# Fitting a minibinder to a Nitrospirales signal transduction protein

This site on a signal transduction protein from Nitrospirales posed a problem of mixed chemistry. Its helices exposed nonpolar side chains close to charged and polar ones, so a partner had to cover an oily surface while accommodating neighbours that would otherwise bond to water.

Target sequence: MVRVEQLMTRELACVEFTQAVSVAANMMRIRKIGSLLVKRGDELVGIVTESDIVRKVVAFHFPSEFIQVGDIMSSPIVSIDESDSIFEAAGIMQAAHTRHLVVGNESHVFGMLSVRDLLSPVAKDEL

Starting minibinder, 63 residues: PVPAPTRNQLRDLLLELPPTDAFFDALKGFLRAYSAAGSREGKNALAREFGARLRELLEEERQ

Here is the predicted structure of the unmutated complex.
């Protein structure tokens, strides 16, 4: 059985919820990641994704330097345990209507899991 | 016969689709069946079916 910890992205990056969307977008570009953890001080408060930026900022022609990450982030966070199966992960994503999960809990974040990560076993077979 | 889609082709389709019940029902069914398949040809057939289903869902979203 494939577990979340086997597929999760361990490279984590954070932004403060008051930082500009332009800062988040540049961090995504430089680090080649599609989502960031959003914090308020030490507290994890949400997730912001490339999809959030496209659908909530770019599509409306808003200037990204004047929109805060907290205004467009997905909140509250949706989490899963690293030992859970990828089938449970898909079920949780479905129930919450989200494409991203935080792996871990509010005290310890071990990674992030996206719907794209669920296809990694397929990629190993080179369909 | 239609060639099986590559992983990158499936990933591109996933990026286009919203996280609806229909989307996740298809994904969960695919992942379960794919993990249980015992042959390369069986896995290829499942990938074709999944890709076709994703394209159907994308077509419905664009209407």
């Amino acid at each position: 059985m494939v577990r979340v910890e086997q597929l999760m992205t361990r490279e984590l990056a954070c932004v403060e919820f008051t930082q500009a969307v332009s800062v988040a977008a540049n961090m995504m570009r430089i680090r080649k990641i599609g989502s960031l953890l959003v914090k308020r001080g030490d507290e994890l408060v949400g997730i912001v994704t490339e999809s959030d930026i496209v659908r909530k900022v770019v599509a409306f022609h808003f200037p990204s330097e004047f929109i805060q990450v907290g205004d467009i982030m997905s909140s509250p966070i949706v989490s899963i345990d690293e030992s859970d199966s990828i089938f449970e992960a898909a079920g949780i994503m479905q129930a919450a209507h989200t494409r991203h999960l935080v792996v871990g809990n509010e005290s310890h974040v071990f990674g992030m899991l996206s719907v794209r990560d669920l296809l990694s076993p397929v990629a190993k077979d080179e369909l | 016969p239609v060639p099986a889609p590559t992983r990158n082709q499936l990933r591109d389709l996933l990026l286009e689709l919203p996280p609806t019940d229909a989307f996740f029902d298809a994904l969960k069914g695919f992942l379960r069946a794919y993990s249980a398949a015992g042959s390369r040809e069986g896995k290829n057939a499942l990938a074709r079916e999944f890709g076709a289903r994703l394209r159907e869902l994308l077509e419905e979203e664009r209407q």

All structures and binding outcomes described here were computed predictions, and none was measured.

## 1. Leucine 14 to methionine

In the binder's first helix, Leu14 lay against the target's Val115 and Leu119, with its backbone hydrogen-bonded to Arg99. Methionine appeared highly beneficial to predicted binding, and this variant became the running best.

Met14 kept the same partners, so the contacts alone did not explain the gain. Its shape may simply have fitted the nonpolar patch better.

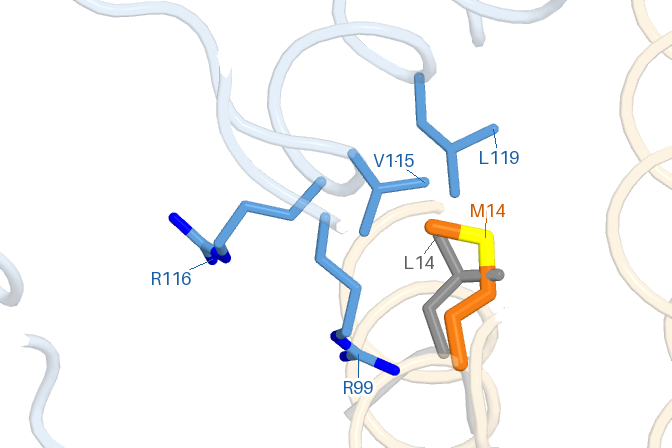
Leucine 14 (gray) to methionine (orange), with the target's Arg99, Val115, Arg116 and Leu119 in blue. Only one of the repeated predictions is pictured each time, with dashes for its possible hydrogen bonds; the text follows the consensus of the predictions, so the two can differ.

## 2. Arginine 32 to tyrosine

The binder's Arg32, in the second helix, rested on the target's Phe87. With tyrosine there, the design was predicted to bind about as well, and arginine stayed.

Tyr32 met the same ring, while the binder's Pro19 gained contact with the target's Thr98. An aromatic ring and arginine's long stem probably offered comparable cover for Phe87.

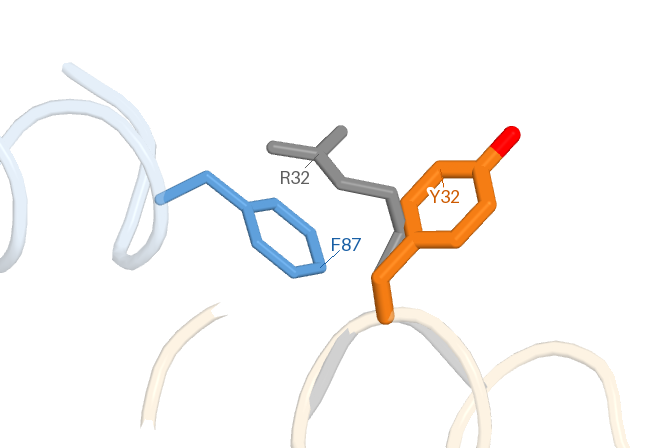
Arginine 32 to tyrosine, beside the target's Phe87.

## 3. Methionine 14 to isoleucine

Met14 of the running best covered the target's Val115 and Leu119. All told, the isoleucine variant was expected to bind no differently, so methionine was retained.

Ile14 preserved those contacts and the backbone bond to Arg99, and added Arg116. Binder residues 6, 7 and 10 also made new contacts near the target's C-terminus. Since branched isoleucine served equally well, methionine's advantage over leucine was unlikely to lie merely in its unbranched chain.

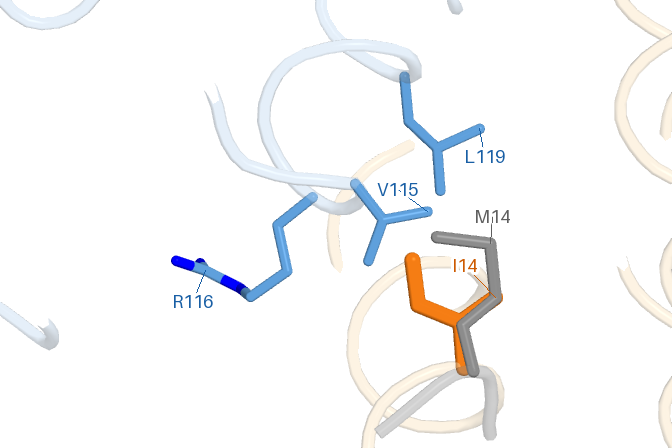
Methionine 14 to isoleucine, with the target's Val115, Arg116 and Leu119.

## 4. Leucine 31 to serine

From the binder's second helix, Leu31 nestled against the target's Phe87 and Leu118. Serine appeared severely detrimental to predicted binding and was not carried forward.

The variant could not be placed reliably on the target, leaving its contacts unknown. A small, polar side chain presumably left the hydrophobic surface uncovered.

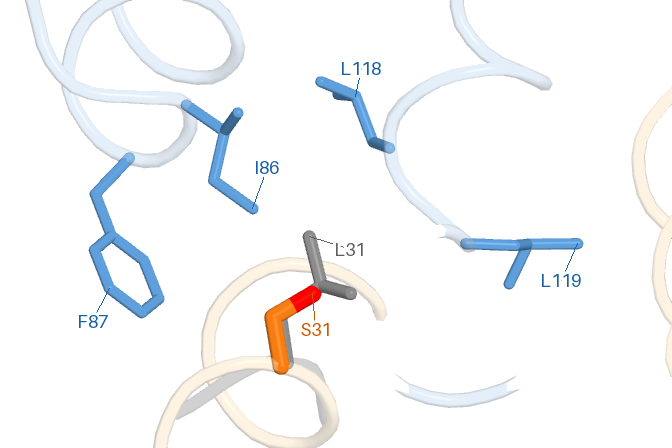
Leucine 31 to serine, with the target's Ile86, Phe87, Leu118 and Leu119.

## 5. Leucine 31 to tyrosine

The same leucine, against the target's Phe87 and Leu118, was next exchanged for an aromatic residue. Tyrosine made the design bind far worse in the prediction, and leucine remained.

Again no dependable arrangement emerged. Taken with serine, this suggested a need for nonpolar bulk of moderate size, which a large ring bearing a hydroxyl did not meet.

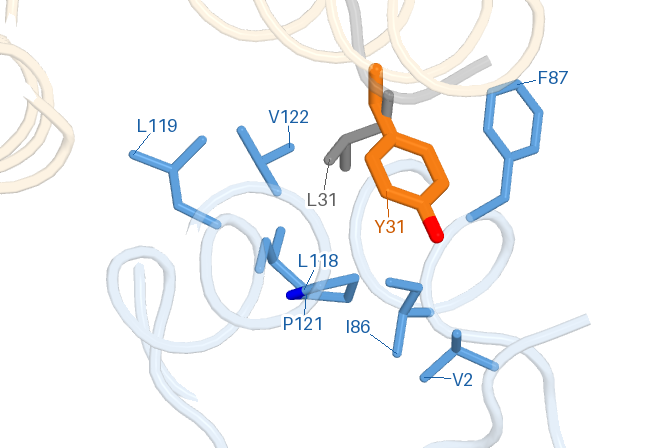
Leucine 31 to tyrosine, among target residues including Ile86, Phe87, Leu118 and Leu119.

## 6. Lysine 28 to methionine

Lys28, in the binder's second helix, touched the target's Ala90 and hydrogen-bonded to Gln94. Overall, the methionine variant had much the same computed affinity and was set aside.

Met28 kept the Ala90 contact but lost the hydrogen bond, and the binder's Asp21 now engaged Gln94 through its backbone instead of its side chain. The lysine's bond was apparently dispensable, perhaps because Gln94 had other partners.

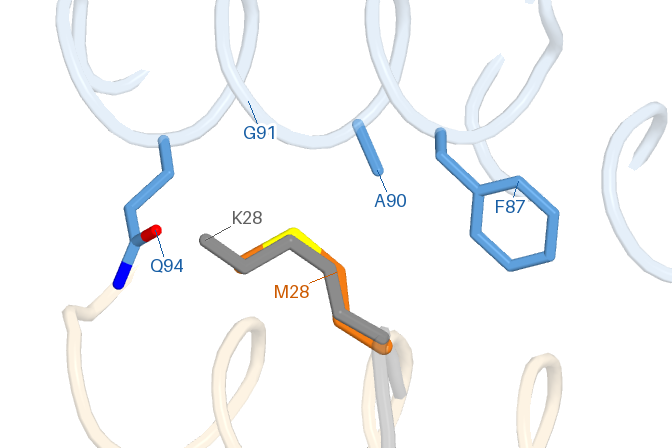
Lysine 28 to methionine, with the target's Phe87, Ala90, Gly91 and Gln94.

## 7. Aspartate 25 to asparagine

On the same binder helix, Asp25 also hydrogen-bonded to the target's Gln94. Asparagine appeared inconsequential for predicted binding, leaving the running best unchanged.

Asn25 maintained the bond. Glutamine can pair with either an amide or a carboxylate, so the charge probably mattered little.

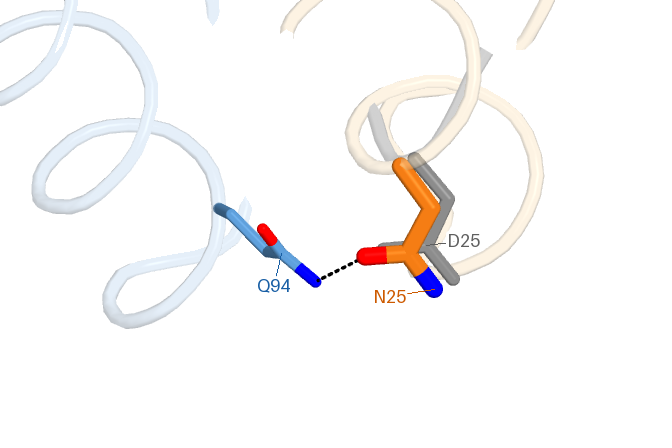
Aspartate 25 to asparagine, beside the target's Gln94.

## 8. Leucine 15 to aspartate

Leu15, in the binder's first helix, had originally leaned on the target's Arg116, but in the running best it only hydrogen-bonded through its backbone to the target's Arg55. Aspartate was predicted to make the design bind better, and this variant became the running best.

Asp15 lay against Arg116 and formed salt bridges with both it and the target's Arg99. The binder's Asp12 also gained a salt bridge to Arg116. The benefit likely came from giving neighbouring positive charges a counterion where there had been hydrocarbon.

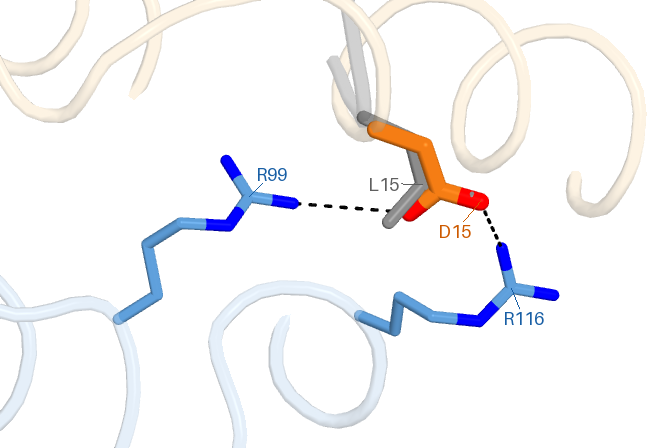
Leucine 15 to aspartate, with the target's Arg99 and Arg116.

## 9. Asparagine 44 to histidine

In the binder's third helix, Asn44 touched the target's Glu126. On balance, the histidine variant was modelled to bind no differently and was not kept.

His44 reached both Glu126 and the target's last residue, Leu127, which the binder's Thr6 now met too. Chain ends are often mobile, which may explain why these additions counted for little.

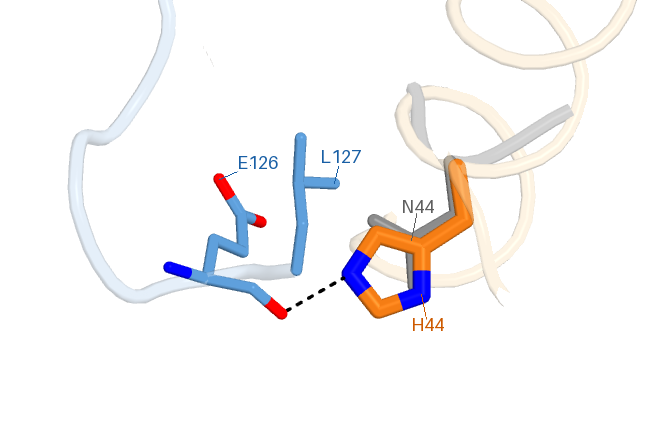
Asparagine 44 to histidine, with the target's Glu126 and Leu127.

## 10. Phenylalanine 23 to leucine

Phe23, in the binder's second helix, sat against the target's Val115. Leucine appeared to have little consequence for computed binding, and phenylalanine stayed.

Leu23 made no lasting contact with the target, while the backbone of the binder's Asp15 gained a hydrogen bond to the target's Arg55. The ring's contact seemed expendable, possibly because the binder's Met14 also covered Val115.

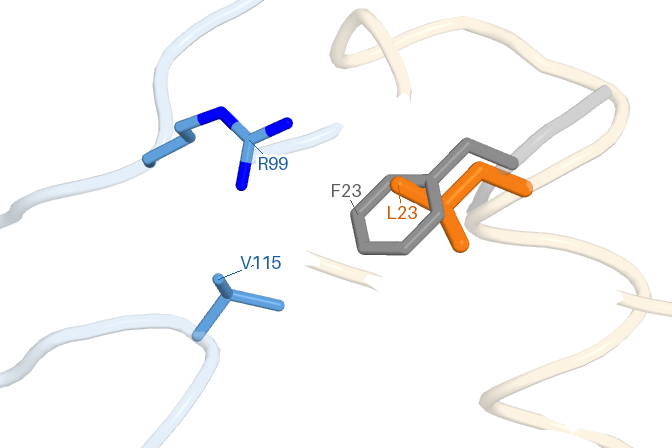
Phenylalanine 23 to leucine, with the target's Arg99 and Val115.

## 11. Aspartate 21 to histidine

Early in the binder's second helix, Asp21 hydrogen-bonded to the target's Gln94. Histidine left the design's predicted binding about the same and was not adopted.

His21 lay against Gln94 and bonded to it through both backbone and side chain. Such bonds may largely have replaced ones to water, bringing little net return.

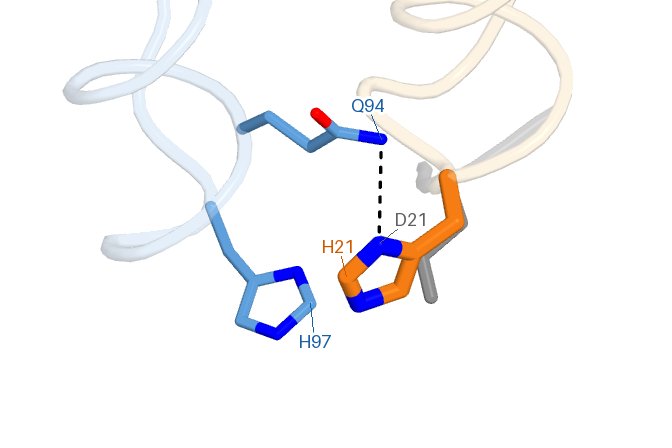
Aspartate 21 to histidine, with the target's Gln94 and His97.

## 12. Arginine 7 to alanine

Arg7, in the binder's first helix, stretched across the target's Leu119, Ser120, Val122 and Lys124, hydrogen-bonding to the backbones of Ser120 and Val122. All told, the alanine variant was predicted to bind more strongly, and it became the running best.

Ala7 touched the target's Val122 and Ala123, and its backbone bonded to Glu126. The binder's Arg11 gained a backbone hydrogen bond to the target's Arg116. Binder Tyr34 switched its hydrogen bond from the target's Ala123 to Asp125, and binder Arg40 lost a salt bridge with Glu126. Removing a long, positive side chain near Lys124 may have let the target's C-terminal stretch settle more comfortably.

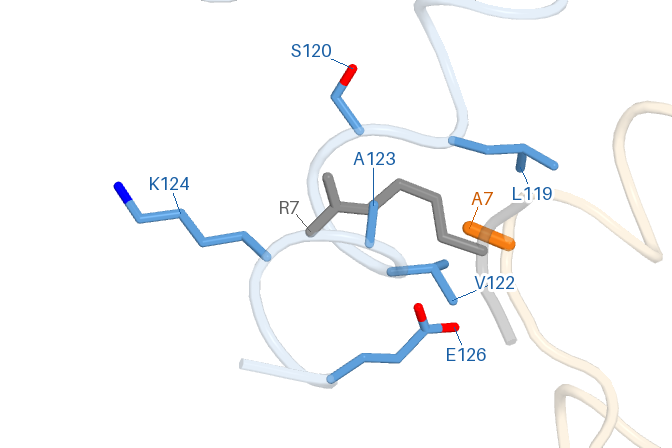
Arginine 7 to alanine, with the target's Leu119, Ser120, Val122, Ala123, Lys124 and Glu126.

## 13. Proline 19 to histidine

Pro19, in the loop after the binder's first helix, rested on the target's His97 and Arg99. Histidine appeared neutral for modelled binding, so proline was retained.

His19 touched His97 and Thr98 instead. The binder's Asp15 lost its salt bridge to Arg99, and its Arg11 lost the backbone bond to the target's Arg116, suggesting that neither link was essential.

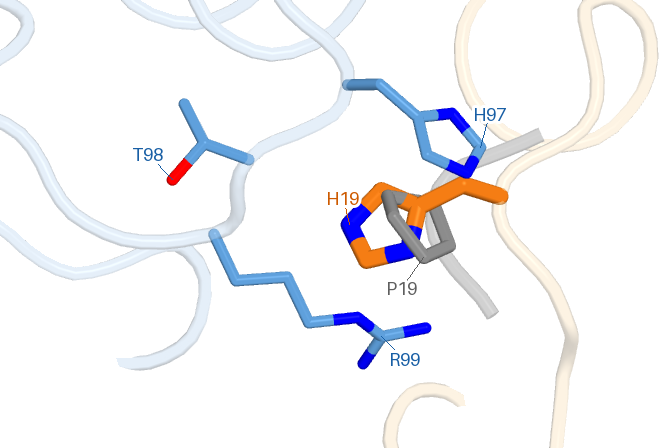
Proline 19 to histidine, with the target's His97, Thr98 and Arg99.

## 14. Asparagine 8 to aspartate

Asn8, in the binder's first helix, only grazed the target's Arg116. With aspartate, the design was expected to bind no differently, and the running best stood.

Asp8 found no steady partner, and the backbone bond from the binder's Arg11 to Arg116 disappeared. This carboxylate was probably poorly placed to form a salt bridge.

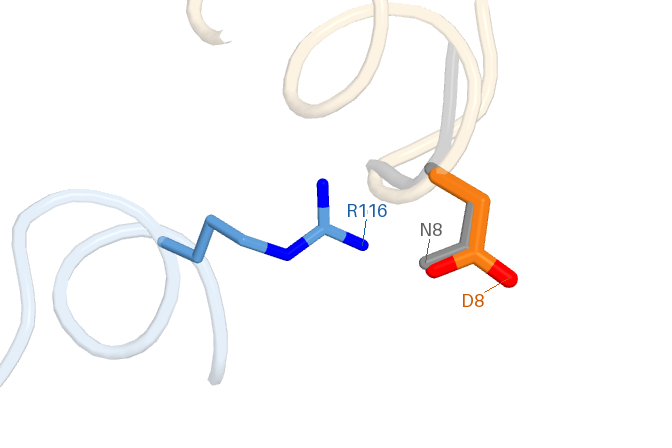
Asparagine 8 to aspartate, with the target's Arg116.

## 15. Leucine 10 to phenylalanine

Leu10, in the binder's first helix, pressed against the target's Leu119. Overall, the phenylalanine variant was predicted to bind far more weakly and was dropped.

Phe10 touched Leu119 and Val122, and the binder's Phe50 also reached Leu119. However, the binder's Ala7 parted from Val122, and its Arg11 lost hydrogen bonding to the target's Arg116. The larger ring may have wedged the helix out of position.

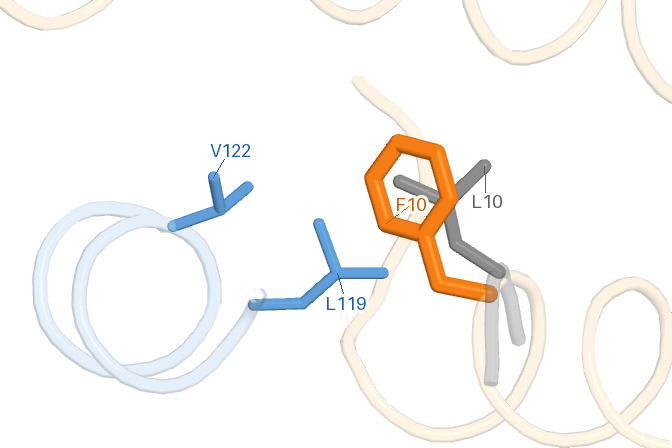
Leucine 10 to phenylalanine, with the target's Leu119 and Val122.

## 16. Aspartate 25 to threonine

The binder's Asp25 still hydrogen-bonded to the target's Gln94. Threonine appeared inconsequential for predicted binding, and aspartate stayed.

Thr25 merely brushed Gln94. Together with the asparagine variant, this implied that neither the charge nor the hydrogen bond contributed much here.

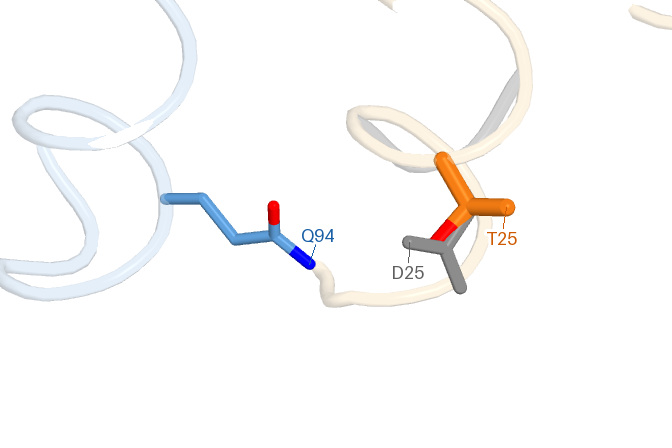
Aspartate 25 to threonine, beside the target's Gln94.

## 17. Methionine 14 to tyrosine

The binder's Met14 lay on the target's Val115 and Leu119, its backbone bonded to Arg99. Tyrosine made the design bind worse in the prediction, so methionine was kept.

Tyr14 retained these contacts, touched Arg116 and hydrogen-bonded to the backbone of Val115. Meanwhile, the binder's Arg11 lost its backbone bond to Arg116 and its bond to the target's Ser120. The ring perhaps crowded a space that suited the slimmer methionine and isoleucine.

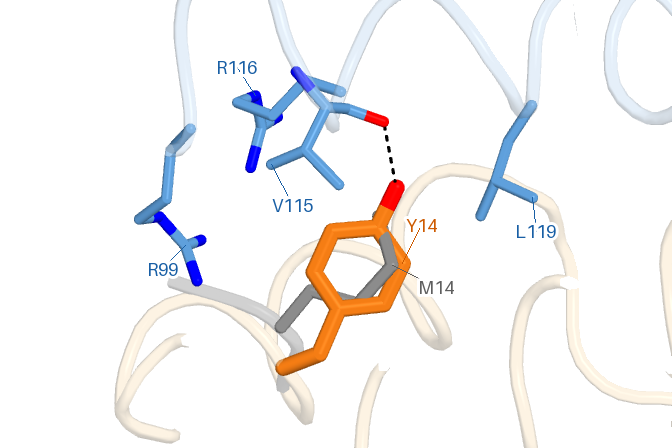
Methionine 14 to tyrosine, with the target's Arg99, Val115, Arg116 and Leu119.

## What the target wants from a binder

The best design combined leucine 14 to methionine, leucine 15 to aspartate and arginine 7 to alanine. It was predicted to bind far better than the start, with a confidently modelled interface.

Final sequence: PVPAPTANQLRDLMDELPPTDAFFDALKGFLRAYSAAGSREGKNALAREFGARLRELLEEERQ

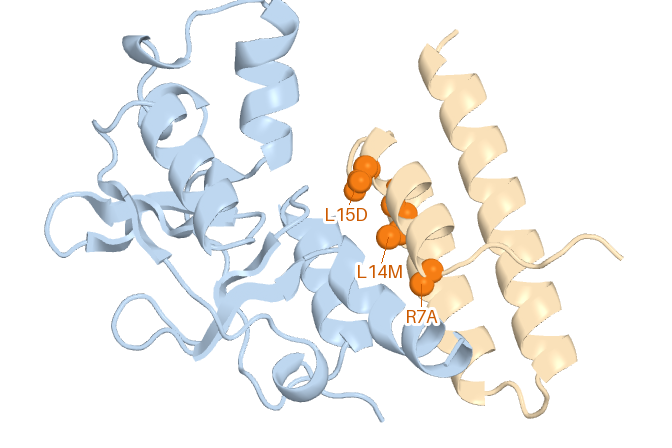
The final complex, with the target pale blue, the binder pale orange and the replaced side chains Ala7, Met14 and Asp15 as orange spheres.

The predictions favored a core of closely fitted aliphatic side chains: binder Leu31 against the target's Phe87 and Leu118, binder Leu10 against Leu119, and methionine or isoleucine at position 14 over Val115 and Leu119. They disfavored the aromatic replacement tried at each of these positions, as well as serine at 31 and leucine at 14.

Beside that core, they favored aspartate at position 15, within reach of the target's Arg99 and Arg116, and a small alanine over arginine at position 7. Binder positions 8, 19, 21, 23, 25, 28, 32 and 44 tolerated the single replacements tried. Added contacts alone were a poor guide to predicted affinity, which seemed to depend more on side-chain shape in the core and well-placed charge at its edge.